# Side-chain swaps in an antibody Fv modelled against a Paenibacillus serine kinase

The target was a Paenibacillus serine kinase, possibly a single domain of it: MVNHKVTVLNQMGLHTRPVKEIVKTAGGFRSEILIKRETKTANAKSFVSTIALGAARGTELLLTAEGEDEEQALREIVELFENKFGED

The starting Fv, with its heavy chain (HC) and light chain (LC) each numbered sequentially: VH: EVQLQQSGAELVRPGASVKLSCKASGYTVTYIEMHWVKQTPVHGLEWIGAINPLYGLTVYNQKFKGKATLTADISSTTAYMELRSLTSEDSAVYFCISFNVVTAIDYWGQGTTLTVSS VL: DIVMTQSPSSLAVSAGEKVTLSCKSSQSLLIEETKRNQLAWYQQKPGLSPTLLIYWGSNRFSGVPDRFTGSGSGTDFTLTITSVQAEDLAVYYCKQHEGFWTFGGGTKLEIK

Structure prediction before any mutation:
């Protein structure tokens, strides 16, 4: 299992479009990918679970990946956050 | 195989509240979302919302915010939906659905008929 | 919201005939990385709850007869029943889980 902290950097936060990007990217990996906000945990492969986090700009999240492709999965999800989901 | 047993038919008056239950058996909770759907002849199948029973996260269709409240009890493997301020428009069949986010396989409960009548 | 449009709204066929049901989405449901579509088909027999027929656009659920085939990708999906049986009398729905769930309006299949 690998993990990495990210911060929501885009102004609109995790609204519909960024969440769809996360879900589509996570769906390409065999690893379990979780997004943790404080006590709340979402499965990154589920749109409804991930959108439910309500993560606004400035929210800190813990990403975890566990599985055979965990390193690449984590790296690609972290890159989405760092690139602000192509927004701003 | 997942089995979902929903609570029995309800006949209630306008303005009241009702709490519907959905007891699950035969599944691993790790990847499961519990979804709720309303069926009427006029609107067909309408998604109400979902709850992650393991982590408690809820999300609602905007149309049902303020109307429906989803809860779950992991120890009894039971999901609940409370509907408040009932009107005749809330008369419908309500289904609970266990959805596996990894496999996309789902199972539907048998449905609960709610009749709101003065 | 992603709009799901089914056609026809109803049809009646003789047993043994082939039927093709259409489901179109207002947005692509395809995950390019896996080639999976976030689309399911359901059968609802009279008086019963919907049951899963097809998931990921083309994967037949366990126990579903081979005469049911899901096909299509992206925005255009088809459910084909190659030799309709009397027990196939039902309403058929499609649903997407790309976003907040939305269902098609259904196709009612009757057997002459």
């Amino acid at each position: 299992m690998v993990n990495h902290k990210v911060t929501v950097l885009n102004q609109m936060g995790l609204h519909t479009r960024p969440v769809k990007e996360i879900v589509k990217t996570a769906g390409g990996f065999r690893s379990e990918i979780l997004i943790k906000r404080e006590t709340k945990t979402a499965n990154a492969k589920s749109f409804v679970s991930t959108i439910a986090l309500g993560a606004a700009r400035g929210t800190e999240l813990l990403l975890t990946a566990e599985g055979e492709d965990e390193e690449q999965a984590l790296r690609e999800i972290v890159e989405l956050f760092e690139n602000k989901f192509g927004e701003d | 195989e997942v089995q979902l047993q929903q609570s029995g038919a309800e006949l209630v008056r306008p303005g009241a509240s009702v709490k519907l239950s959905c007891k699950a058996s035969g599944y691993t909770v790790t990847y499961i979302e519990m979804h709720w759907v309303k069926q009427t002849p006029v609107h067909g199948l309408e998604w109400i919302g979902a709850i992650n029973p393991l982590y408690g996260l809820t999300v609602y269709n905007q149309k049902f915010k303020g109307k429906a409240t989803l809860t779950a009890d992991i120890s009894s493997t039971t999901a609940y939906m409370e509907l408040r301020s009932l009107t005749s428009e809330d008369s419908a069949v309500y289904f609970c659905i266990s959805f596996n986010v990894v496999t996309a396989i789902d199972y539907w409960g048998q449905g609960t008929t709610l009749t709101v009548s003065s | 919201d992603i709009v799901m449009t089914q056609s026809p709204s109803s049809l009646a066929v003789s047993a043994g005939e082939k039927v093709t049901l259409s489901c179109k989405s207002s947005q692509s449901l395809l995950i390019e990385e896996t080639k999976r579509n976030q689309l399911a088909w359901y059968q609802q027999k009279p008086g019963l709850s919907p049951t899963l027929l097809i998931y990921w656009g083309s994967n037949r659920f366990s126990g579903v007869p081979d005469r049911f085939t899901g096909s299509g990708s992206g925005t255009d999906f088809t459910l084909t029943i190659t030799s309709v049986q009397a027990e196939d009398l039902a309403v058929y729905y499609c649903k997407q889980h790309e976003g907040f769930w939305t269902f098609g309006g259904g196709t009612k299949l009757e057997i002459k």

Every structure and binding outcome described here was predicted by computation, not measured.

## Step 1. HC Val59Leu

HC Val59, in CDR-H2, rested against Val48 on a target helix. Leucine was predicted to impair binding. It reached target Phe47, Val48 and Ile51, but LC Phe100 lost its contact with Ile51, suggesting that the longer side chain crowded an already occupied patch.

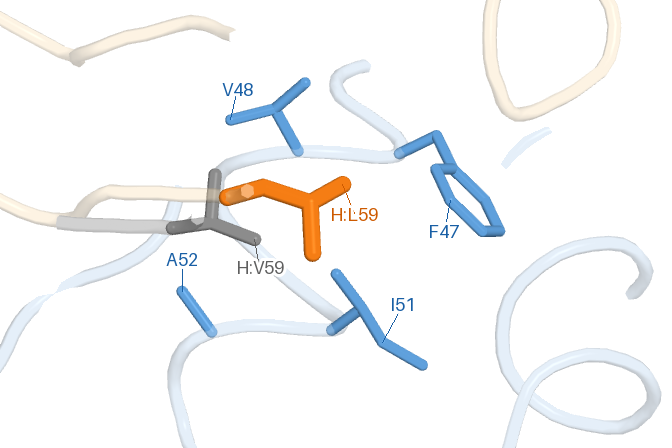
HC Val59Leu beside target Phe47, Val48, Ile51 and Ala52, with the old side chain gray, the new one orange and target residues blue. Dashes in these pictures mark polar contacts in a single prediction; the text counts only contacts that most of the models share.

## Step 2. LC Gly99Phe

LC Gly99, in CDR-L3, only grazed target Lys20, Phe47 and Val48. The calculation disfavored phenylalanine. The ring lay against target Thr16, Lys20 and Phe47, and LC Glu33 gained a contact with Lys24. However, the LC Gln27 hydrogen bond to Lys20 and the LC Glu98 salt bridge to Lys24 disappeared, so its bulk may have disturbed neighboring polar pairs.

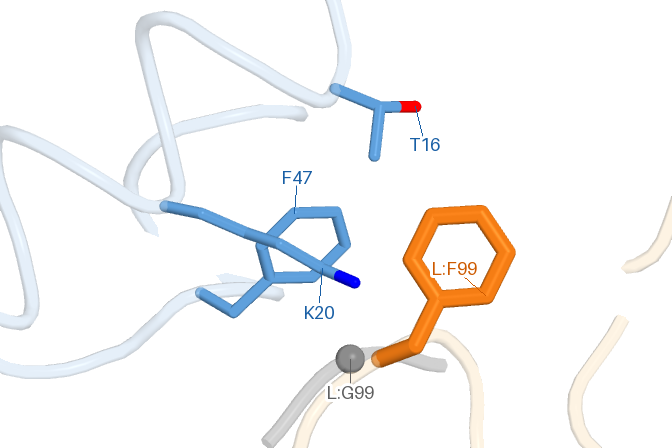
LC Gly99Phe with target Thr16, Lys20 and Phe47.

## Step 3. HC Glu33Lys

HC Glu33, in CDR-H1, formed a hydrogen bond with Ser46 in a target loop. With lysine, the Fv was far less likely to bind, by the model. No reliable pose emerged. The swap removed a hydrogen-bond acceptor and reversed the charge near target Lys45, either of which could have been costly.

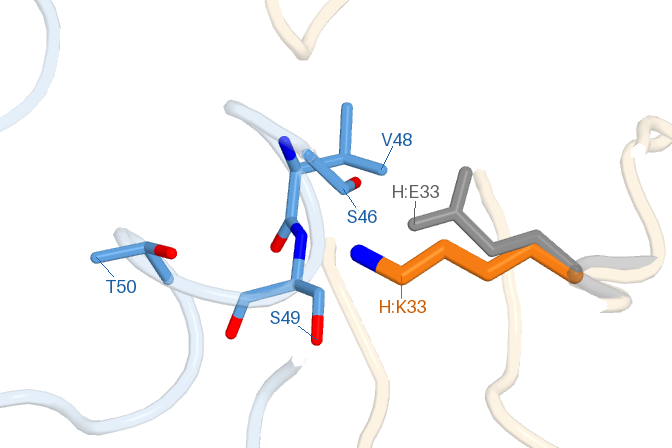
HC Glu33Lys laid onto the parent pose, with target Ser46, Val48, Ser49 and Thr50.

## Step 4. LC Phe100Lys

LC Phe100, in CDR-L3, lay against target Phe47 and Ile51. The lysine variant ranked far lower and could not be placed with confidence. A charged, flexible side chain was probably a poor substitute for an aromatic ring on this hydrophobic surface.

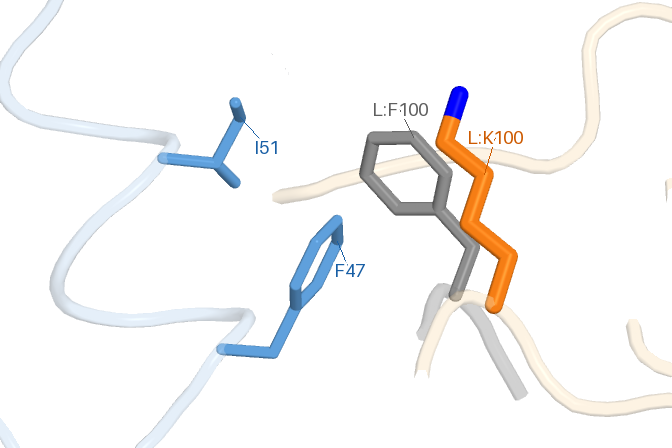
LC Phe100Lys with target Phe47 and Ile51.

## Step 5. HC Leu57Arg

HC Leu57, in CDR-H2, touched target Lys40, Ala42 and Ala52. Arginine was predicted to be very harmful, and the model found no convincing complex. The two alanines presumably offered little to a large cationic group, which target Lys40 may also have repelled.

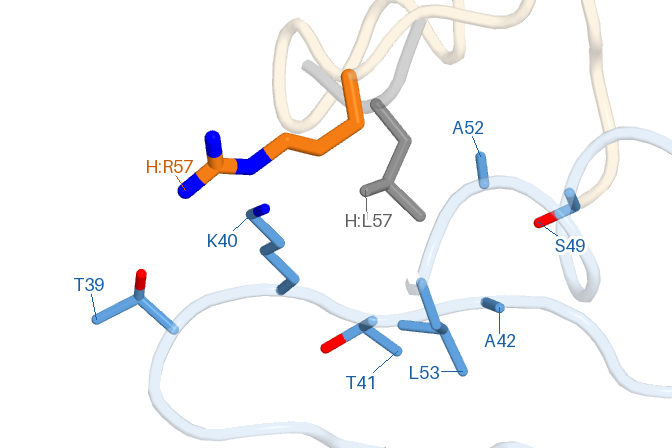
HC Leu57Arg laid onto the parent pose, with target residues including Lys40, Ala42, Ser49 and Ala52.

## Step 6. HC Glu33Gln

This swap replaced the carboxylate that bonded to target Ser46 with an amide of similar size. It was strongly disfavored by the calculation. Glutamine kept the hydrogen bond, but the pose shifted: HC Leu57 left target Ala42 and Ala52, and LC Gln27 lost its bond to Lys20. Together with the lysine variant, this suggested that the negative charge itself mattered.

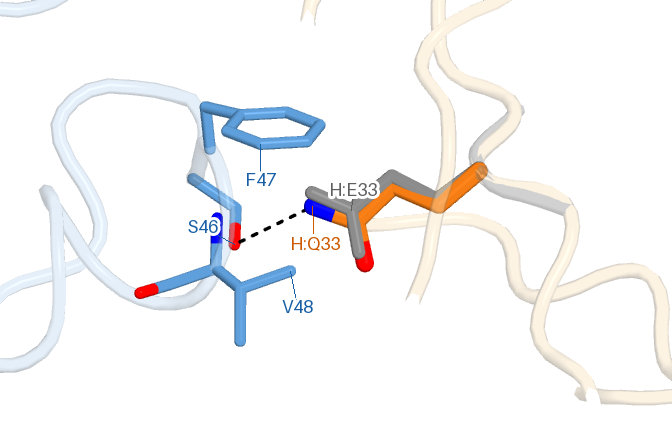
HC Glu33Gln with target Ser46, Phe47 and Val48, the old binder laid onto the new pose.

## Step 7. LC Glu98Leu

LC Glu98, in CDR-L3, touched target Lys20 and formed a salt bridge with Lys24. The leucine variant ranked lower. It retained only the Lys20 contact, and the likely cost was the loss of an acid facing two helical lysines.

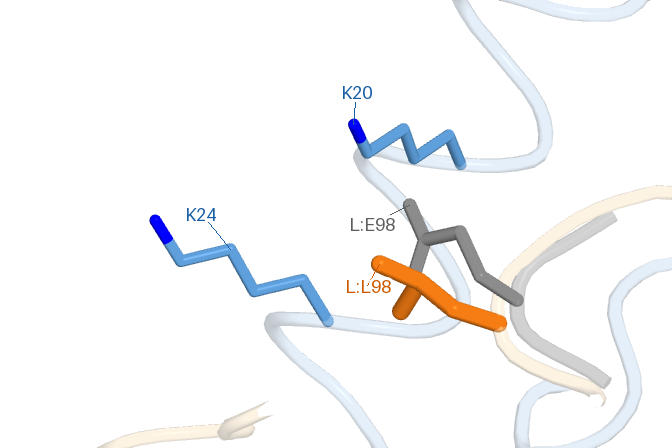
LC Glu98Leu with target Lys20 and Lys24.

## Step 8. LC Gly99Glu

Glutamate replaced the glycine that brushed target Lys20, Phe47 and Val48. The swap was predicted to be harmless but no help, and was not kept. Glutamate contacted target Thr16, Lys20 and Phe47 and made a salt bridge with Lys20, while LC Phe100 lost Ile51. These changes may have cancelled out.

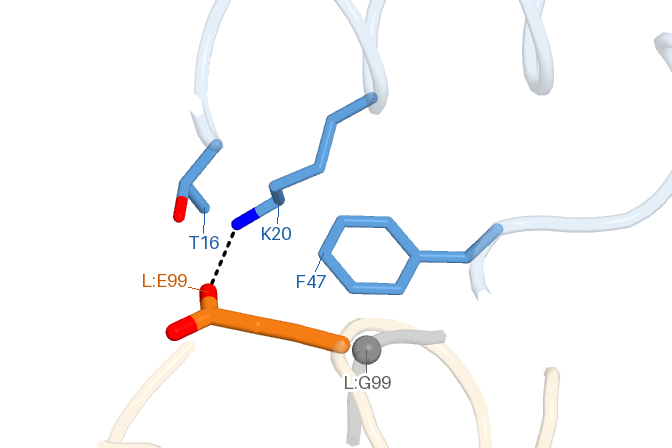
LC Gly99Glu with target Thr16, Lys20 and Phe47.

## Step 9. HC Tyr31His / LC Glu33Tyr / LC Phe100Ala

HC Tyr31 in CDR-H1 touched target Glu32, LC Glu33 in CDR-L1 touched Gly28, and LC Phe100 covered Phe47 and Ile51. The combination was predicted to impair binding severely and gave no dependable pose. Removing the LC Phe100 ring was a plausible cause, although the three swaps could not be separated.

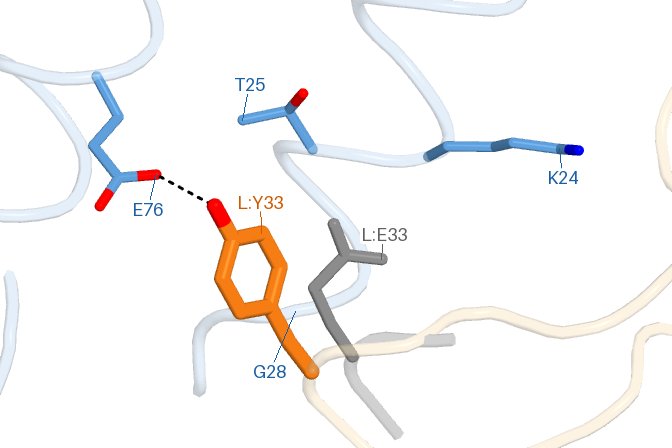
LC Glu33Tyr with target Lys24, Thr25, Gly28 and Glu76.

## Step 10. HC Val101Lys

HC Val101, in CDR-H3, sat against target Asn43 and Ser46. Lysine made the Fv much less likely to bind, by the model, and left its placement uncertain. A long, positive side chain may have fitted poorly so close to target Lys45.

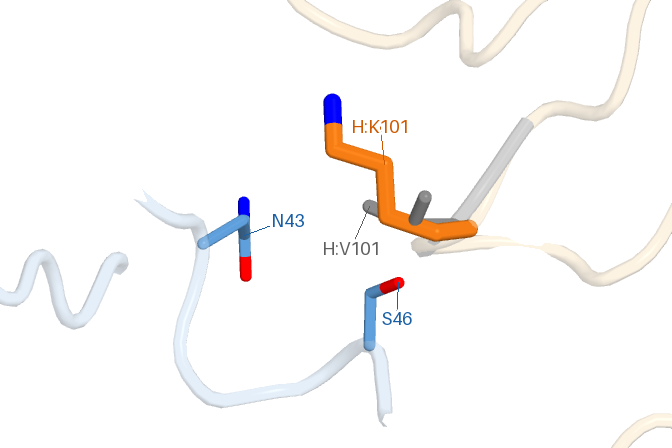
HC Val101Lys laid onto the parent pose, with target Asn43 and Ser46.

## Step 11. LC Phe100Leu

An aliphatic side chain replaced the ring that contacted target Phe47 and Ile51. The calculation disfavored it, though less sharply than lysine. Leucine held Phe47 but not Ile51, and LC Glu98 lost its salt bridge to Lys24. Hydrophobicity alone apparently supplied only part of what the broad ring provided.

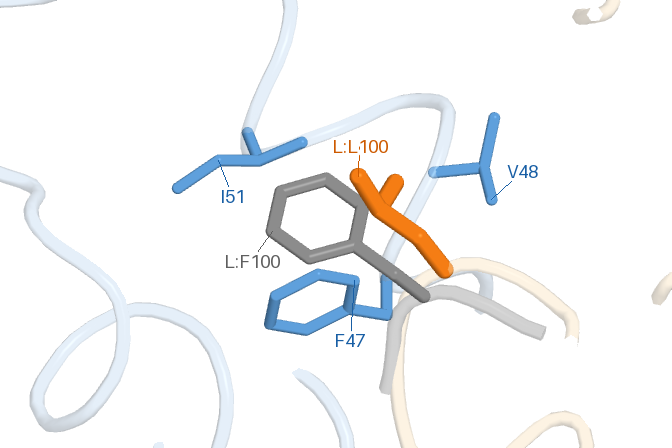
LC Phe100Leu with target Phe47, Val48 and Ile51.

## Step 12. HC Tyr31His / HC Asp106Ser / LC Lys35Gly

HC Tyr31 leaned on target Glu32, whereas HC Asp106 in CDR-H3 and LC Lys35 in CDR-L1 had no persistent target contact. Together, the swaps were predicted to improve binding, and this variant became the parent sequence.

Histidine still touched target Glu32, and the serine and glycine made no steady contact. LC Glu33 gained a contact with target Lys24, while LC Glu98 lost its salt bridge there. These contacts did not explain the gain, and no single swap could be credited.

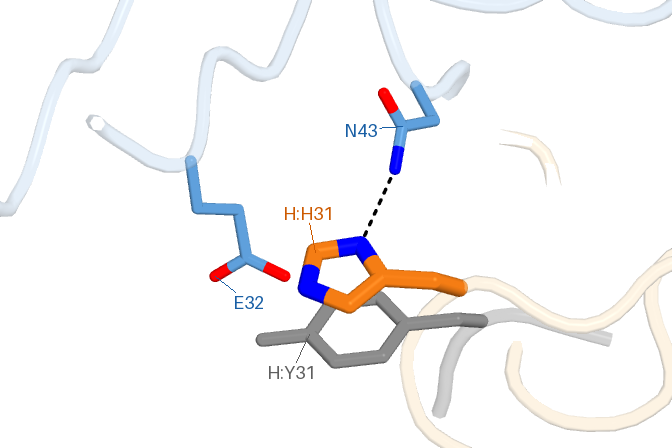
HC Tyr31His with target Glu32 and Asn43.

## Step 13. LC Ile31Phe / LC Gly99Asn / LC Phe100Tyr

LC Ile31, in CDR-L1, rested on target Lys24, LC Gly99 skimmed Phe47 and Val48, and LC Phe100 contacted Phe47 and Ile51. The variant ranked far below the parent sequence.

The new phenylalanine spread over target Val23, Lys24 and Gly27, asparagine touched Lys20, and tyrosine retained only Phe47. Target Val48 lost HC Trp47 and gained HC Glu33. Added bulk or polarity may have unsettled the hydrophobic patch, but the individual effects were unresolved.

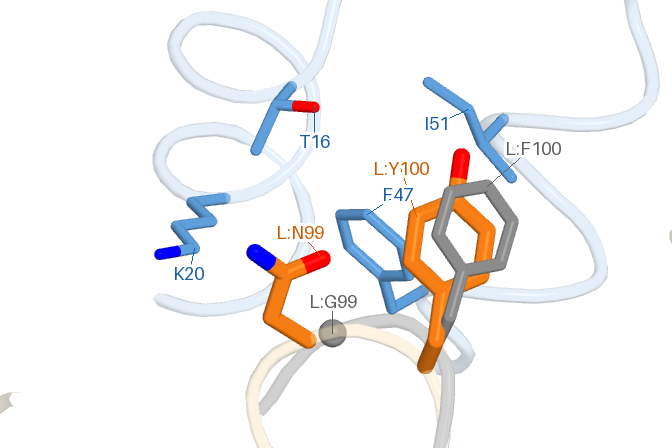
LC Gly99Asn / LC Phe100Tyr with target Thr16, Lys20, Phe47 and Ile51.

## Step 14. HC Gly56Asp

HC Gly56, in CDR-H2, had no lasting contact with the target. Aspartate was favored by the calculation and entered the parent sequence.

It lay against target Thr39 and Lys40, hydrogen-bonding to Thr39 and making a backbone-mediated bond with Lys40. HC Tyr55 formed a backbone-to-backbone hydrogen bond with target Thr41, which HC Leu57 now also touched. Target Val48 exchanged HC Val59 for HC His35, and LC Glu33 left Lys24. The short acid probably helped seat CDR-H2 along this lysine-bearing strand.

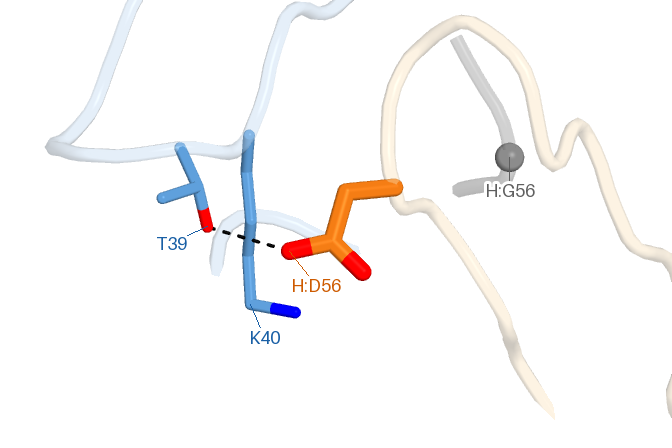
HC Gly56Asp with target Thr39 and Lys40.

## Step 15. LC Gly99Ala

This swap added a methyl group where glycine made glancing contact with target Lys20, Phe47 and Val48. The variant ranked about level with the parent sequence, which was retained. Alanine touched target Phe47 and HC Glu33 gained Val48. As with glutamate, the position seemed to accept a side chain without profiting from it.

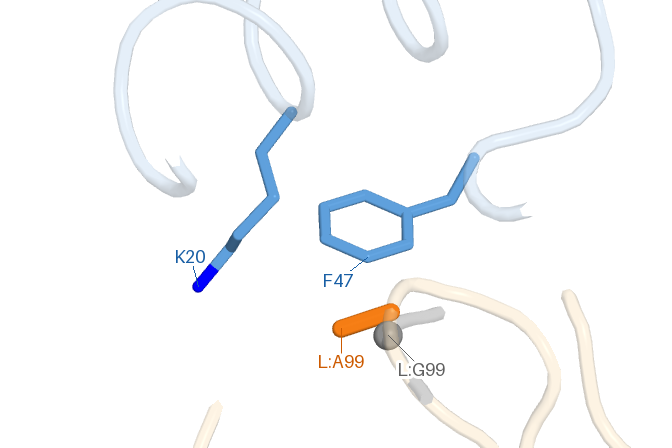
LC Gly99Ala with target Lys20 and Phe47.

## Step 16. HC Asn52Asp

HC Asn52, in CDR-H2, made no consistent target contact. Aspartate was predicted to be helpful and was carried into the parent sequence.

It nestled against target Ser49 and formed a hydrogen bond with it, while HC His31 gained a hydrogen bond to Asn43. HC Glu33 and HC Ala50 replaced HC His35 and HC Trp47 on target Val48, and the backbone bond between HC Tyr55 and Thr41 was lost. With little change in size, the carboxylate probably offered the serine hydroxyl a stronger acceptor than the amide had.

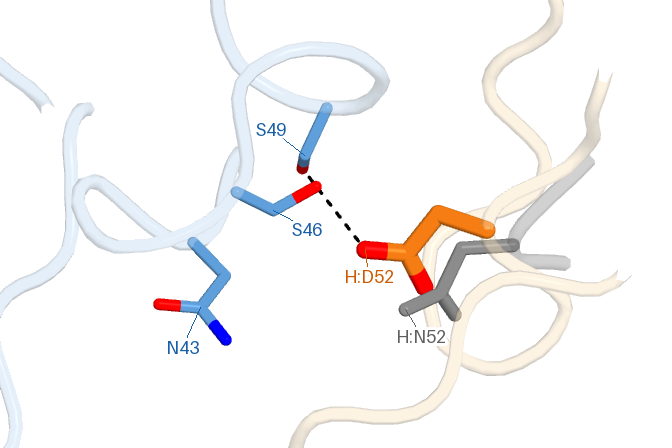
HC Asn52Asp with target Asn43, Ser46 and Ser49, the old binder laid onto the new pose.

## Step 17. HC His31Trp

HC His31 was hydrogen-bonded to Asn43 on a target strand. Tryptophan was predicted to impair binding greatly. It lay against target Glu32 and Asn43 without that bond, suggesting that the larger ring system suited this polar spot poorly.

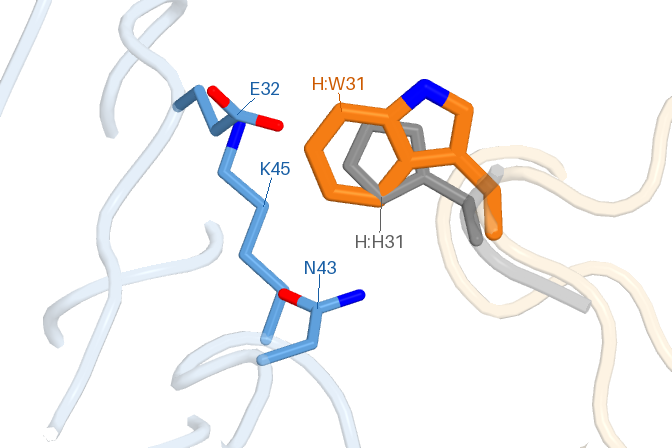
HC His31Trp with target Glu32, Asn43 and Lys45.

## Step 18. HC Tyr55Trp / HC Leu57Tyr / LC Phe100Asn

HC Tyr55 touched target Leu34 and Thr41, HC Leu57 touched Ala42, Ser49 and Ala52, and LC Phe100 touched Phe47. The calculation strongly disfavored the combination.

Tryptophan kept only target Thr41. Tyrosine contacted Thr41, Ser49 and Ala52 and hydrogen-bonded to the Thr41 backbone, while asparagine merely grazed Lys20 and Phe47. HC Ala50 lost target Val48, and HC Asp52 no longer packed against Ser49. Crowding in CDR-H2 and loss of the LC ring could both have contributed.

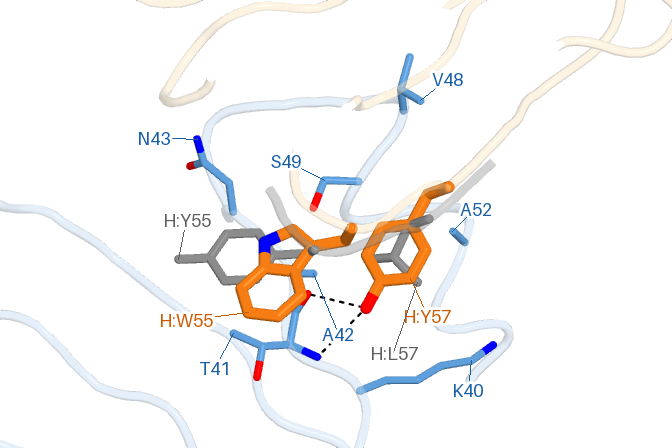
HC Tyr55Trp / HC Leu57Tyr with target residues including Thr41, Ala42, Ser49 and Ala52.

## Final design and the target's preferences

The best design came from step 16 and carried HC Tyr31His / HC Asn52Asp / HC Gly56Asp / HC Asp106Ser / LC Lys35Gly. It ranked far above the starting Fv, with a confidently predicted interface.

Final sequence: VH: EVQLQQSGAELVRPGASVKLSCKASGYTVTHIEMHWVKQTPVHGLEWIGAIDPLYDLTVYNQKFKGKATLTADISSTTAYMELRSLTSEDSAVYFCISFNVVTAISYWGQGTTLTVSS VL: DIVMTQSPSSLAVSAGEKVTLSCKSSQSLLIEETGRNQLAWYQQKPGLSPTLLIYWGSNRFSGVPDRFTGSGSGTDFTLTITSVQAEDLAVYYCKQHEGFWTFGGGTKLEIK

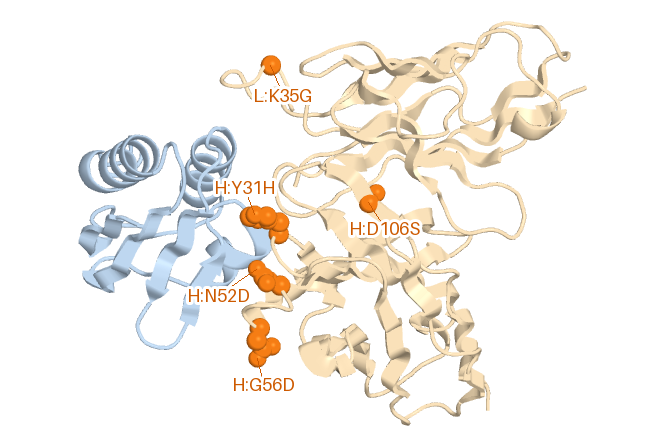
The final complex, with the target pale blue, the binder pale orange and the side chains that differ from the start as orange spheres.

The predictions favored acidic side chains facing the target's serines and lysines: HC Glu33 at Ser46, HC Asp52 at Ser49, and LC Glu98, which formed salt bridges with both Lys20 and Lys24 in the final model. HC Asp56 was also favored, although its contacts with target Thr39 and Lys40 did not persist in that model. HC His31 supplied a hydrogen bond to target Asn43.

For nonpolar contacts, the calculations preferred LC Phe100 on target Phe47 and modest aliphatic side chains nearby: HC Val59 on Val48 and Ile51, HC Leu57 on Ala42 and Ala52, and HC Val101 beside Lys45 and Ser46. HC Ala50 on target Val48, HC Tyr55 on Leu34 and Thr41, and LC Ile31 on Lys24 completed the interface.

The predictions argued against positive charge at HC positions 33, 57 and 101 or LC position 100, against neutralizing HC Glu33 or LC Glu98, and against replacing LC Phe100. They also disfavored tryptophan at HC position 31, leucine at HC position 59 and phenylalanine at LC position 99, where larger side chains touched more of the target but cost existing interactions.